Researcher: An aspartate sits just past a run of leucines and a valine on one helix of the target, a charge at the edge of an oily surface. The target is a BAG domain-containing protein from Pentapetalae, possibly just one domain of it.

The target sequence is: MQAFAKRFGAVQNDRGKRKDFSPQDAALLIQINFRAYLIRRSKALRVLRELAVAKSKLKEIRAQFNNFSYQPHVARDAEERQRFSEKIIVLLLTVDAIEVR

The starting minibinder is: IEEIYKEILKEFLELVKSPLKEWKKNPNNGGDDKEIIELFKKMERRLKIMLKEYDDDDDDDDDEEDEEEIIVEISREEAKRRLIKLYKRYKKNR

A model of the two together, with the target as the first chain:
């Protein structure tokens, strides 16, 4: 049974020199592309989780502000207004830090 | 993913706009109303910039010159620094 032995040093090329495309070169390209895919997939899942957390927090703050008795309270109480604005600032900085691209 | 992010930014922009409308109606709500209104205005501008990076077919009737100064060629990091600086100023003025 022919195993794909991981060749060493035999695949080295100078980038500017064209060589025959060997089976080891094809395997390396597949490995490189698969690893790149796994990295992209892992990043996408992390970003989606971060977006889900941000959306949940946004809904929470929106529900708090839309509470009928909370709006007058925030308008009159400077400490509560500061707390409310800090939640929004923190969330904005969090959303801004998410690497979507 | 980008579509989800844009939707979150749009909802966030509305969340910031809502307090601005309410608090502008009552400008004599204590001593720091000017500063918190300015803070929310800056957050609104930041959100618009973030949205613009993801969608260039936004309508062009936003022609306020102040926002044009902010929007022009600021990197994401520079905009974050300015927002943090503004927040620190707001805390100092309390």
């Amino acid at each position: 049974m022919q195993a794909f032995a991981k060749r060493f040093g035999a695949v080295q090329n100078d980038r500017g020199k064209r060589k025959d495309f060997s089976p080891q070169d094809a395997a390396l390209l597949i490995q490189i592309n698969f690893r790149a895919y796994l990295i992209r997939r892992s990043k996408a899942l992390r970003v989606l989780r971060e977006l889900a957390v941000a959306k949940s927090k946004l809904k929470e703050i929106r529900a708090q502000f839309n509470n009928f008795s909370y709006q007058p309270h925030v308008a009159r109480d400077a400490e509560e207004r500061q707390r409310f604005s800090e939640k929004i600032i923190v969330l904005l900085l969090t959303v801004d830090a998410i690497e979507v691209r | 993913i980008e579509e989800i992010y844009k939707e979150i930014l749009k909802e966030f922009l509305e969340l910031v706009k809502s307090p601005l409308k309410e608090w502008k109606k009552n400008p004599n709500n204590g001593g720091d109303d000017k500063e918190i209104i300015e803070l929310f205005k800056k957050m609104e501008r930041r959100l618009k910039i973030m949205l613009k990076e993801y969608d260039d077919d936004d309508d062009d009737d936003d022609d306020e010159e102040d926002e044009e100064e902010i929007i022009v060629e600021i990197s994401r990091e520079e905009a974050k620094r300015r927002l943090i600086k503004l927040y620190k100023r707001y805390k100092k003025n309390r």

How do they fit together?

Modeller: The structures are computational estimates, as is every gain, loss or neutral effect we discuss. The binder's first helix lies along target L51, L58 and F65. Its second covers target I88, I89 and L92, and its third reaches target E86, L93 and that aspartate, D96. This design is the reference until a candidate improves on it.

Researcher: What happens with Y5->H, I8->T and L47->V in the binder?

Modeller: They are expected to hurt badly. In the reference, binder Y5 rests on target L51, V95 and V100 and hydrogen-bonds to the V95 backbone. Binder I8 meets target L51 and K55, and binder L47 meets target L92. Each replacement is smaller, and two are more polar, so poorer coverage of this oily surface is plausible. The candidate has no reliable pose, though, and no single edit can be blamed.

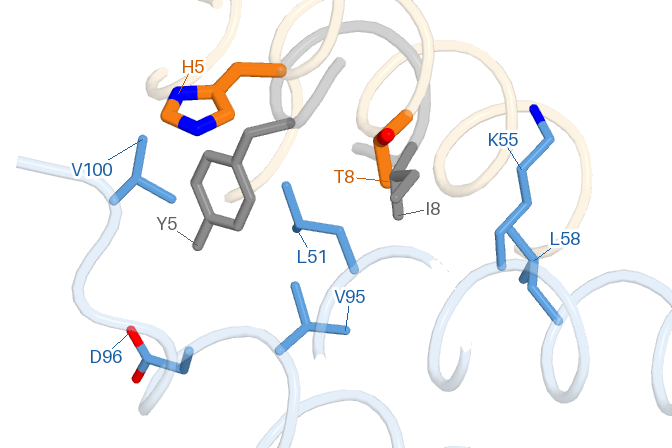
Y5->H and I8->T are overlaid on the reference pose near target L51, K55, V95 and V100, with old side chains gray, new ones orange and target residues blue. The close-ups each come from a single predicted structure, whose polar contacts are dashed; the text goes by what most predictions agree on, which may be fewer bonds.

Researcher: And I8->Q with R46->K?

Modeller: That is a much poorer predicted binder, and its placement is uncertain. Glutamine puts a polar amide where binder I8 lies against target L51. Binder R46 touches target L92 and forms a salt bridge with D96, and lysine keeps the charge with less reach. I suspect the polar group at position 8, but the pair doesn't isolate it.

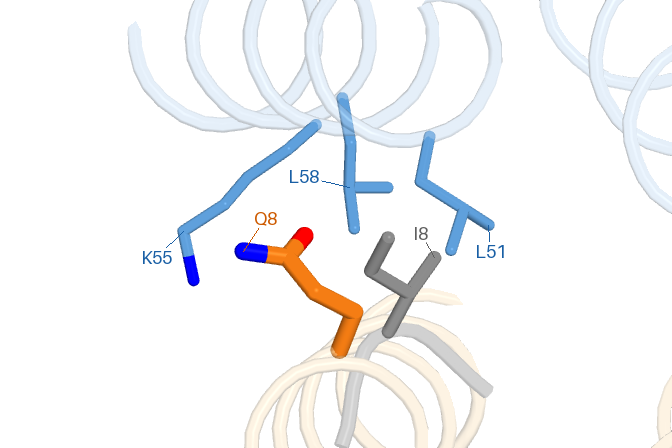
I8->Q is overlaid on the reference pose beside target L51, K55 and L58.

Researcher: What does K80->E do alone?

Modeller: It is expected to hurt severely. Binder K80, on the third helix, only grazes target D96 and A97. With no trustworthy pose for the candidate, I can only infer that a negative charge here repels D96. Electrostatics can matter even where side chains hardly meet.

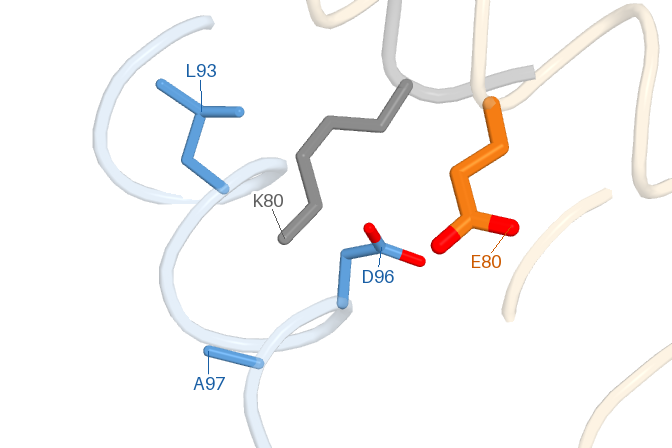
K80->E is shown with target L93, D96 and A97.

Researcher: How about L9->F and Y54->L?

Modeller: Together they make a far poorer predicted binder. Binder L9 just brushes target V95, while binder Y54, on the second helix, leans on target V100. One edit adds a ring and the other removes one, which might upset the fit at this end. The candidate settles into no convincing pose, so the contacts can't decide it.

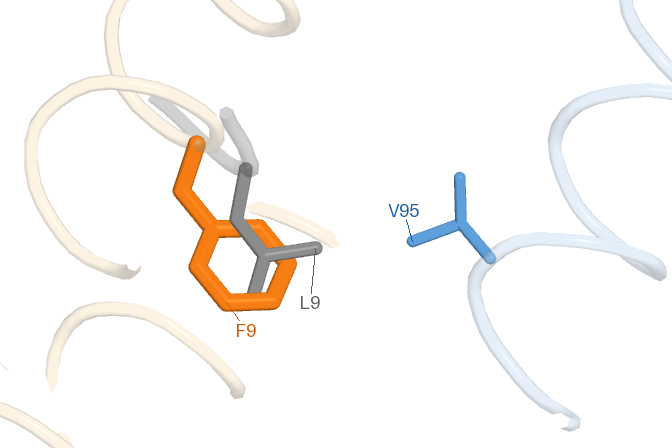
L9->F is overlaid on the reference pose next to target V95.

Researcher: Take F12->W, E22->T and R94->L.

Modeller: These are expected to hurt a great deal, leaving no dependable pose. Binder F12 sits among target L58, I88, L91, L92 and V95, where two helices meet. Binder E22 only skims target F65 and Q71, and binder R94 skims Q82. Tryptophan may be too bulky for the space around position 12, although the other edits can't be excluded.

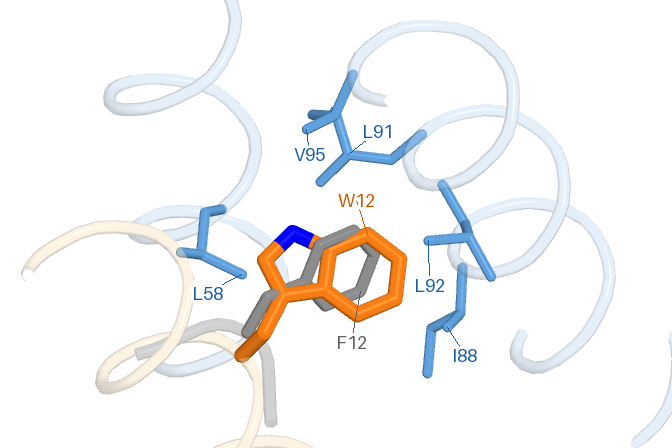
F12->W is overlaid on the reference pose among target L58, I88, L91, L92 and V95.

Researcher: What if R94->L comes with E2->D?

Modeller: Predicted binding is about the same, so the reference stays. The shorter binder D2 gives up E2's contact with target V100 and its salt bridge to R101, while binder L94 settles against target Q82. Binder I1 also loses target V100, and binder Y5 stops packing on V95. The salt bridge looks dispensable, and R94->L seems an unlikely cause of the previous drop.

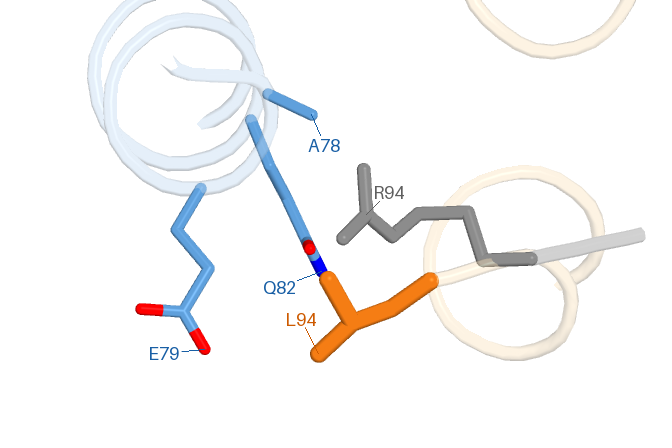
R94->L is shown with target A78, E79 and Q82.

Researcher: What comes of I1->F, L15->I and K91->E?

Modeller: A much poorer predicted binder, with no clear placement. Binder I1 fits against target A44, V47, L48 and V100, binder L15 against target L58, I61 and R62, and binder K91 pairs with target E86. The rigid ring could crowd its patch, isoleucine's earlier branch could spoil the fit, and glutamate could repel E86. Any of these might contribute.

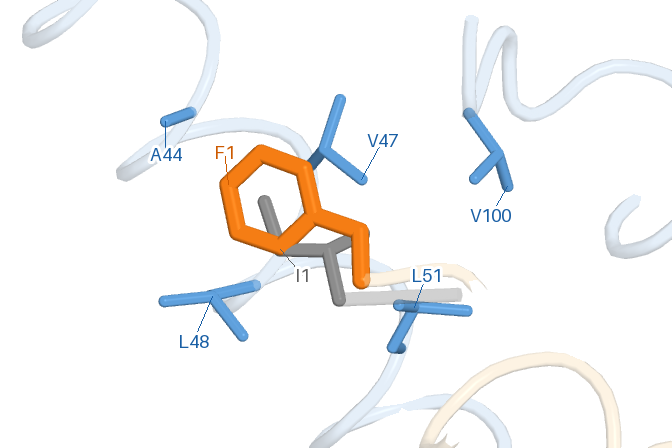
I1->F is shown with target A44, V47, L48, L51 and V100.

Researcher: And L15->Q by itself?

Modeller: That edit is expected to hurt greatly. Binder L15 covers target L58 and I61 and lies against R62. Glutamine is similar in size, but its amide needs hydrogen-bond partners that leucine and isoleucine side chains can't supply. No reliable pose emerges, so I only infer that this position needs a well-fitting nonpolar group.

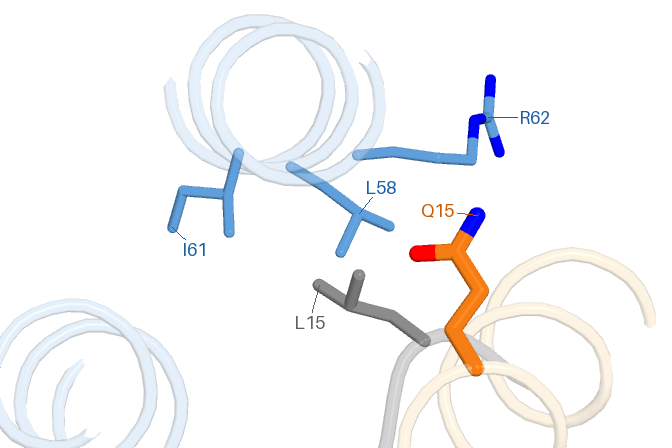
L15->Q is overlaid on the reference pose beside target L58, I61 and R62.

Researcher: How do E2->R and R46->Q fare?

Modeller: They are expected to help, and this candidate becomes the reference. Binder R2 barely reaches target V100 and has no salt bridge to R101. Binder Q46 keeps target L92 but drops the salt bridge to D96, and binder S18 leaves target F65. These losses don't explain the gain, but they suggest that neither salt bridge is essential.

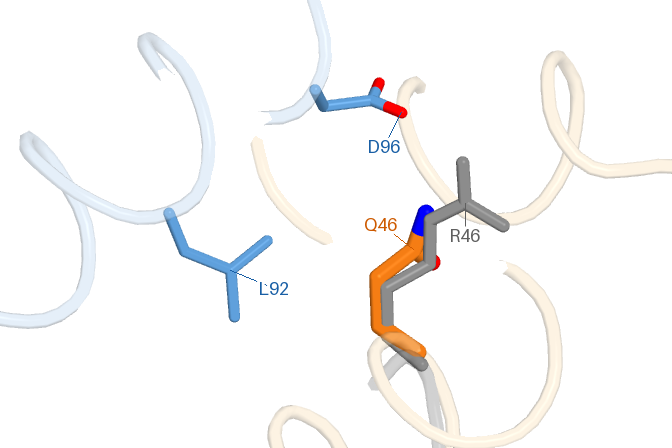
R46->Q is shown with target L92 and D96.

Researcher: From there, what about Y5->F, F12->L and M50->L?

Modeller: The candidate is a far poorer predicted binder, and its pose is unresolved. Binder position 5 loses the hydroxyl that probably bonds to the target V95 backbone. Position 12 loses its ring beside target L58 and L91, and position 50 loses a flexible chain lying over target V95 and D96. All the replacements are hydrophobic, so that property alone seems insufficient.

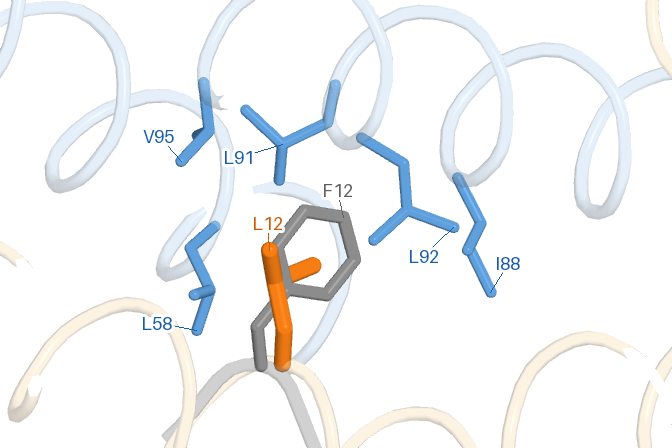
F12->L is shown among target L58, I88, L91, L92 and V95.

Researcher: What does I1->M do?

Modeller: It gives a better predicted binder and is carried forward. Binder M1 keeps target A44, V47 and L48, and reaches L51 in place of V100. Farther away, binder S18 regains target F65, and binder R94 touches target A78 and hydrogen-bonds to Q82. The edit earns the credit, perhaps because an unbranched, flexible chain adapts well to this nonpolar patch.

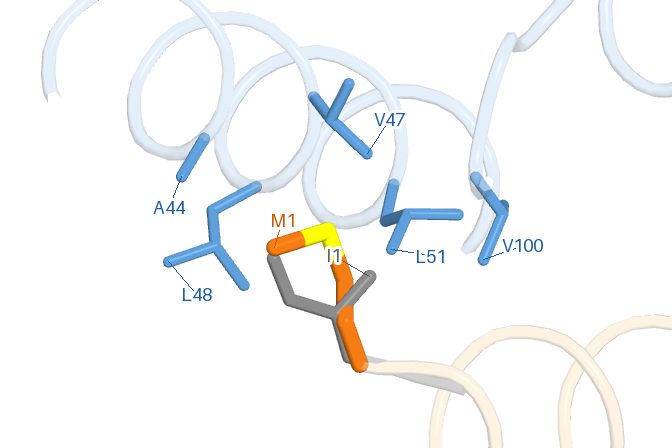
I1->M is shown with target A44, V47, L48, L51 and V100.

Researcher: Consider E11->D, F12->I and Q46->E.

Modeller: That set is expected to hurt heavily. Binder D11 keeps the salt bridges to target K55 and R62 and adds contact with L58. Binder I12 holds target L58, L91 and V95 but loses I88 and L92, and binder E46 loses target L92 as well. Despite some new packing elsewhere, binder M50 leaves target V95, and binder D32 and R76 lose polar links to target R81 and the D96 backbone. An underfilled centre and an acid near D96 are both plausible causes.

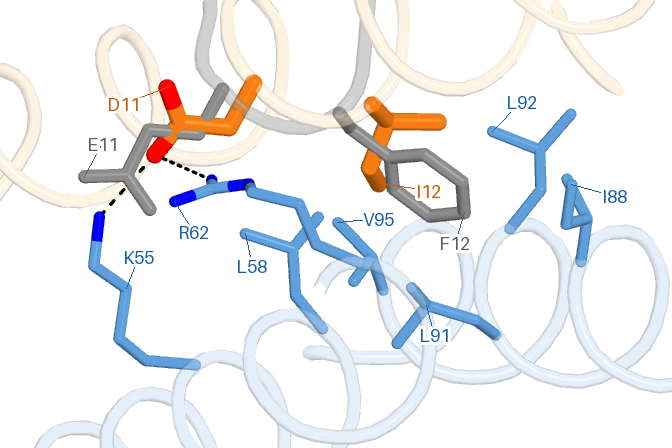
F12->I and E11->D are shown with target K55, L58, R62, I88, L91, L92 and V95.

Researcher: And F40->Y, Y87->W and R89->K?

Modeller: This is a better predicted binder, and it takes over as the reference. Binder Y40 keeps target S85 and I88, loses F84, and gains a hydrogen bond to S85. Binder W87 gives up a hydrogen bond to target E86 but spreads across Q82, S85, E86 and I89. Binder position 89 makes no lasting contact either way. Binder W23 gains target F65 and V74, while binder I36 and R94 lose contacts. The new hydroxyl and broader ring may both suit this more polar stretch, but their shares are unknown.

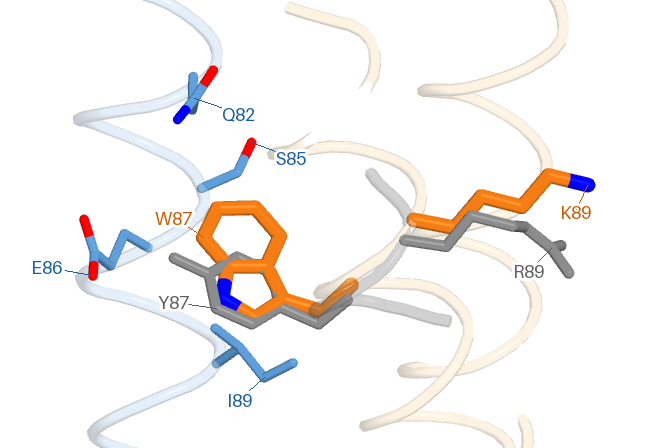
Y87->W and R89->K are shown with target Q82, S85, E86 and I89.

Researcher: How does P19->V with K80->R compare?

Modeller: Predicted binding hardly moves, and the reference stands. Binder V19 adds target F84 to the F65 contact that proline makes. Binder K80 now lies on target L93 and D96 and forms a salt bridge with the latter, and arginine keeps L93 and the bridge. Binder Q46 gains a hydrogen bond to target D96, but binder F12 loses target V95, and binder S18 and W23 lose F65. Gains and losses may cancel.

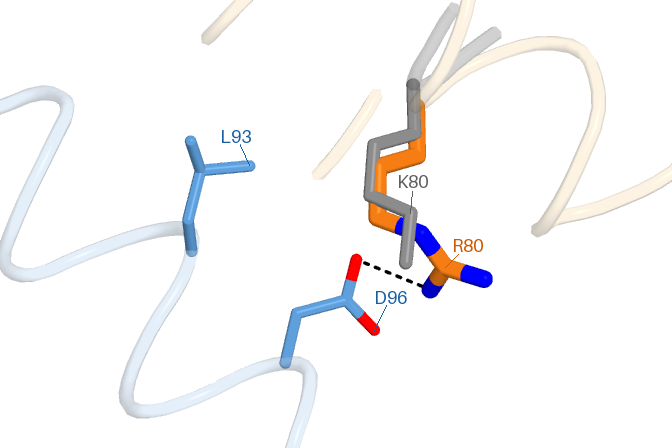
K80->R is shown with target L93 and D96.

Researcher: What about L9->F, L39->M and K80->L?

Modeller: They are expected to hurt, so they are not kept. Binder F9 gains firmer contact with target V95, and binder M39, like L39, scarcely touches target S85. Binder L80 lies on target L92, L93 and D96 but can't form the salt bridge. Amid other shifts, binder Y5 loses target V100 and its bond to the V95 backbone. The missing charge or a displaced tyrosine could outweigh the added packing.

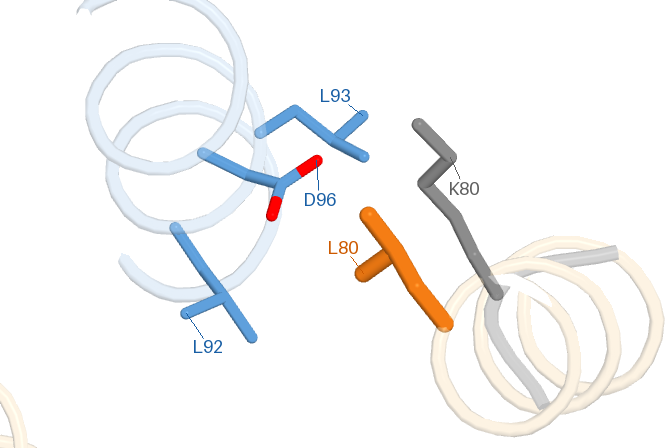
K80->L is shown with target L92, L93 and D96.

Researcher: And K80->R alone?

Modeller: It is expected to make little difference, leaving the reference in place. Binder R80 keeps target L93, though here it has no salt bridge to D96. Binder Q46 hydrogen-bonds to that aspartate, and binder E77 no longer sits unfavorably close to it. Binder R94 gains target Q82 as binder W87 loses it. A positive charge nearby may matter more than one particular bridge.

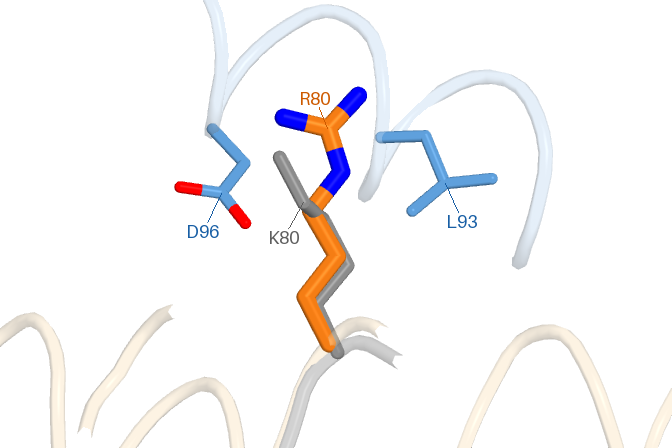
K80->R is shown beside target L93 and D96.

Researcher: Which design is best overall?

Modeller: The current reference, carrying I1->M, E2->R, F40->Y, R46->Q, Y87->W and R89->K. It is a far better predicted binder than the start, with a confidently modelled interface.

Its sequence is: MREIYKEILKEFLELVKSPLKEWKKNPNNGGDDKEIIELYKKMERQLKIMLKEYDDDDDDDDDEEDEEEIIVEISREEAKRRLIKLWKKYKKNR

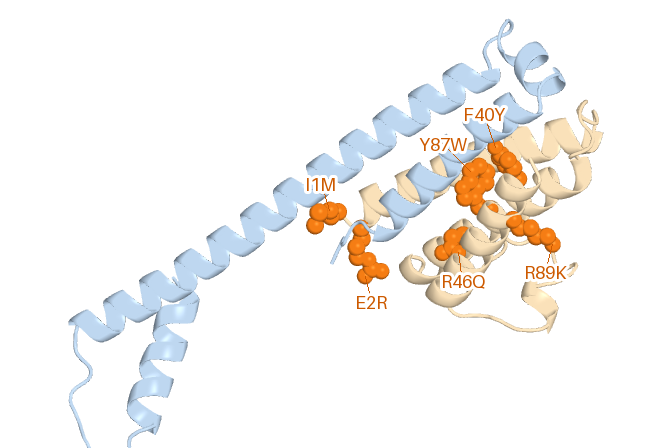
The whole final complex shows the target in pale blue, the binder in pale orange and the side chains that differ from the start as orange spheres.

Researcher: So what does this target want from a binder?

Modeller: The predictions favor closely fitted nonpolar side chains along its helices. That means flexible methionine at binder position 1, against target A44, V47 and L48, and leucine at binder 15, against target I61 and R62. They also favor keeping binder Y5, I8 and F12 over the surface running from target L51 and L58 to L92 and V95, though those positions change only alongside others. Binder M43, L47 and M50 extend that cover across target I88, L92 and V95.

Around target Q82, S85 and E86, they favor binder Y40 and W87 as a pair. Near target D96, they favor lysine or arginine at binder 80, beside binder R76, while neutral glutamine serves at binder 46. The clearest things to avoid are an acid at binder 80 and a polar amide at binder 15. More tentatively, the predictions argue against an acid at binder 46, polar groups at binder 8, and any resizing of binder F12.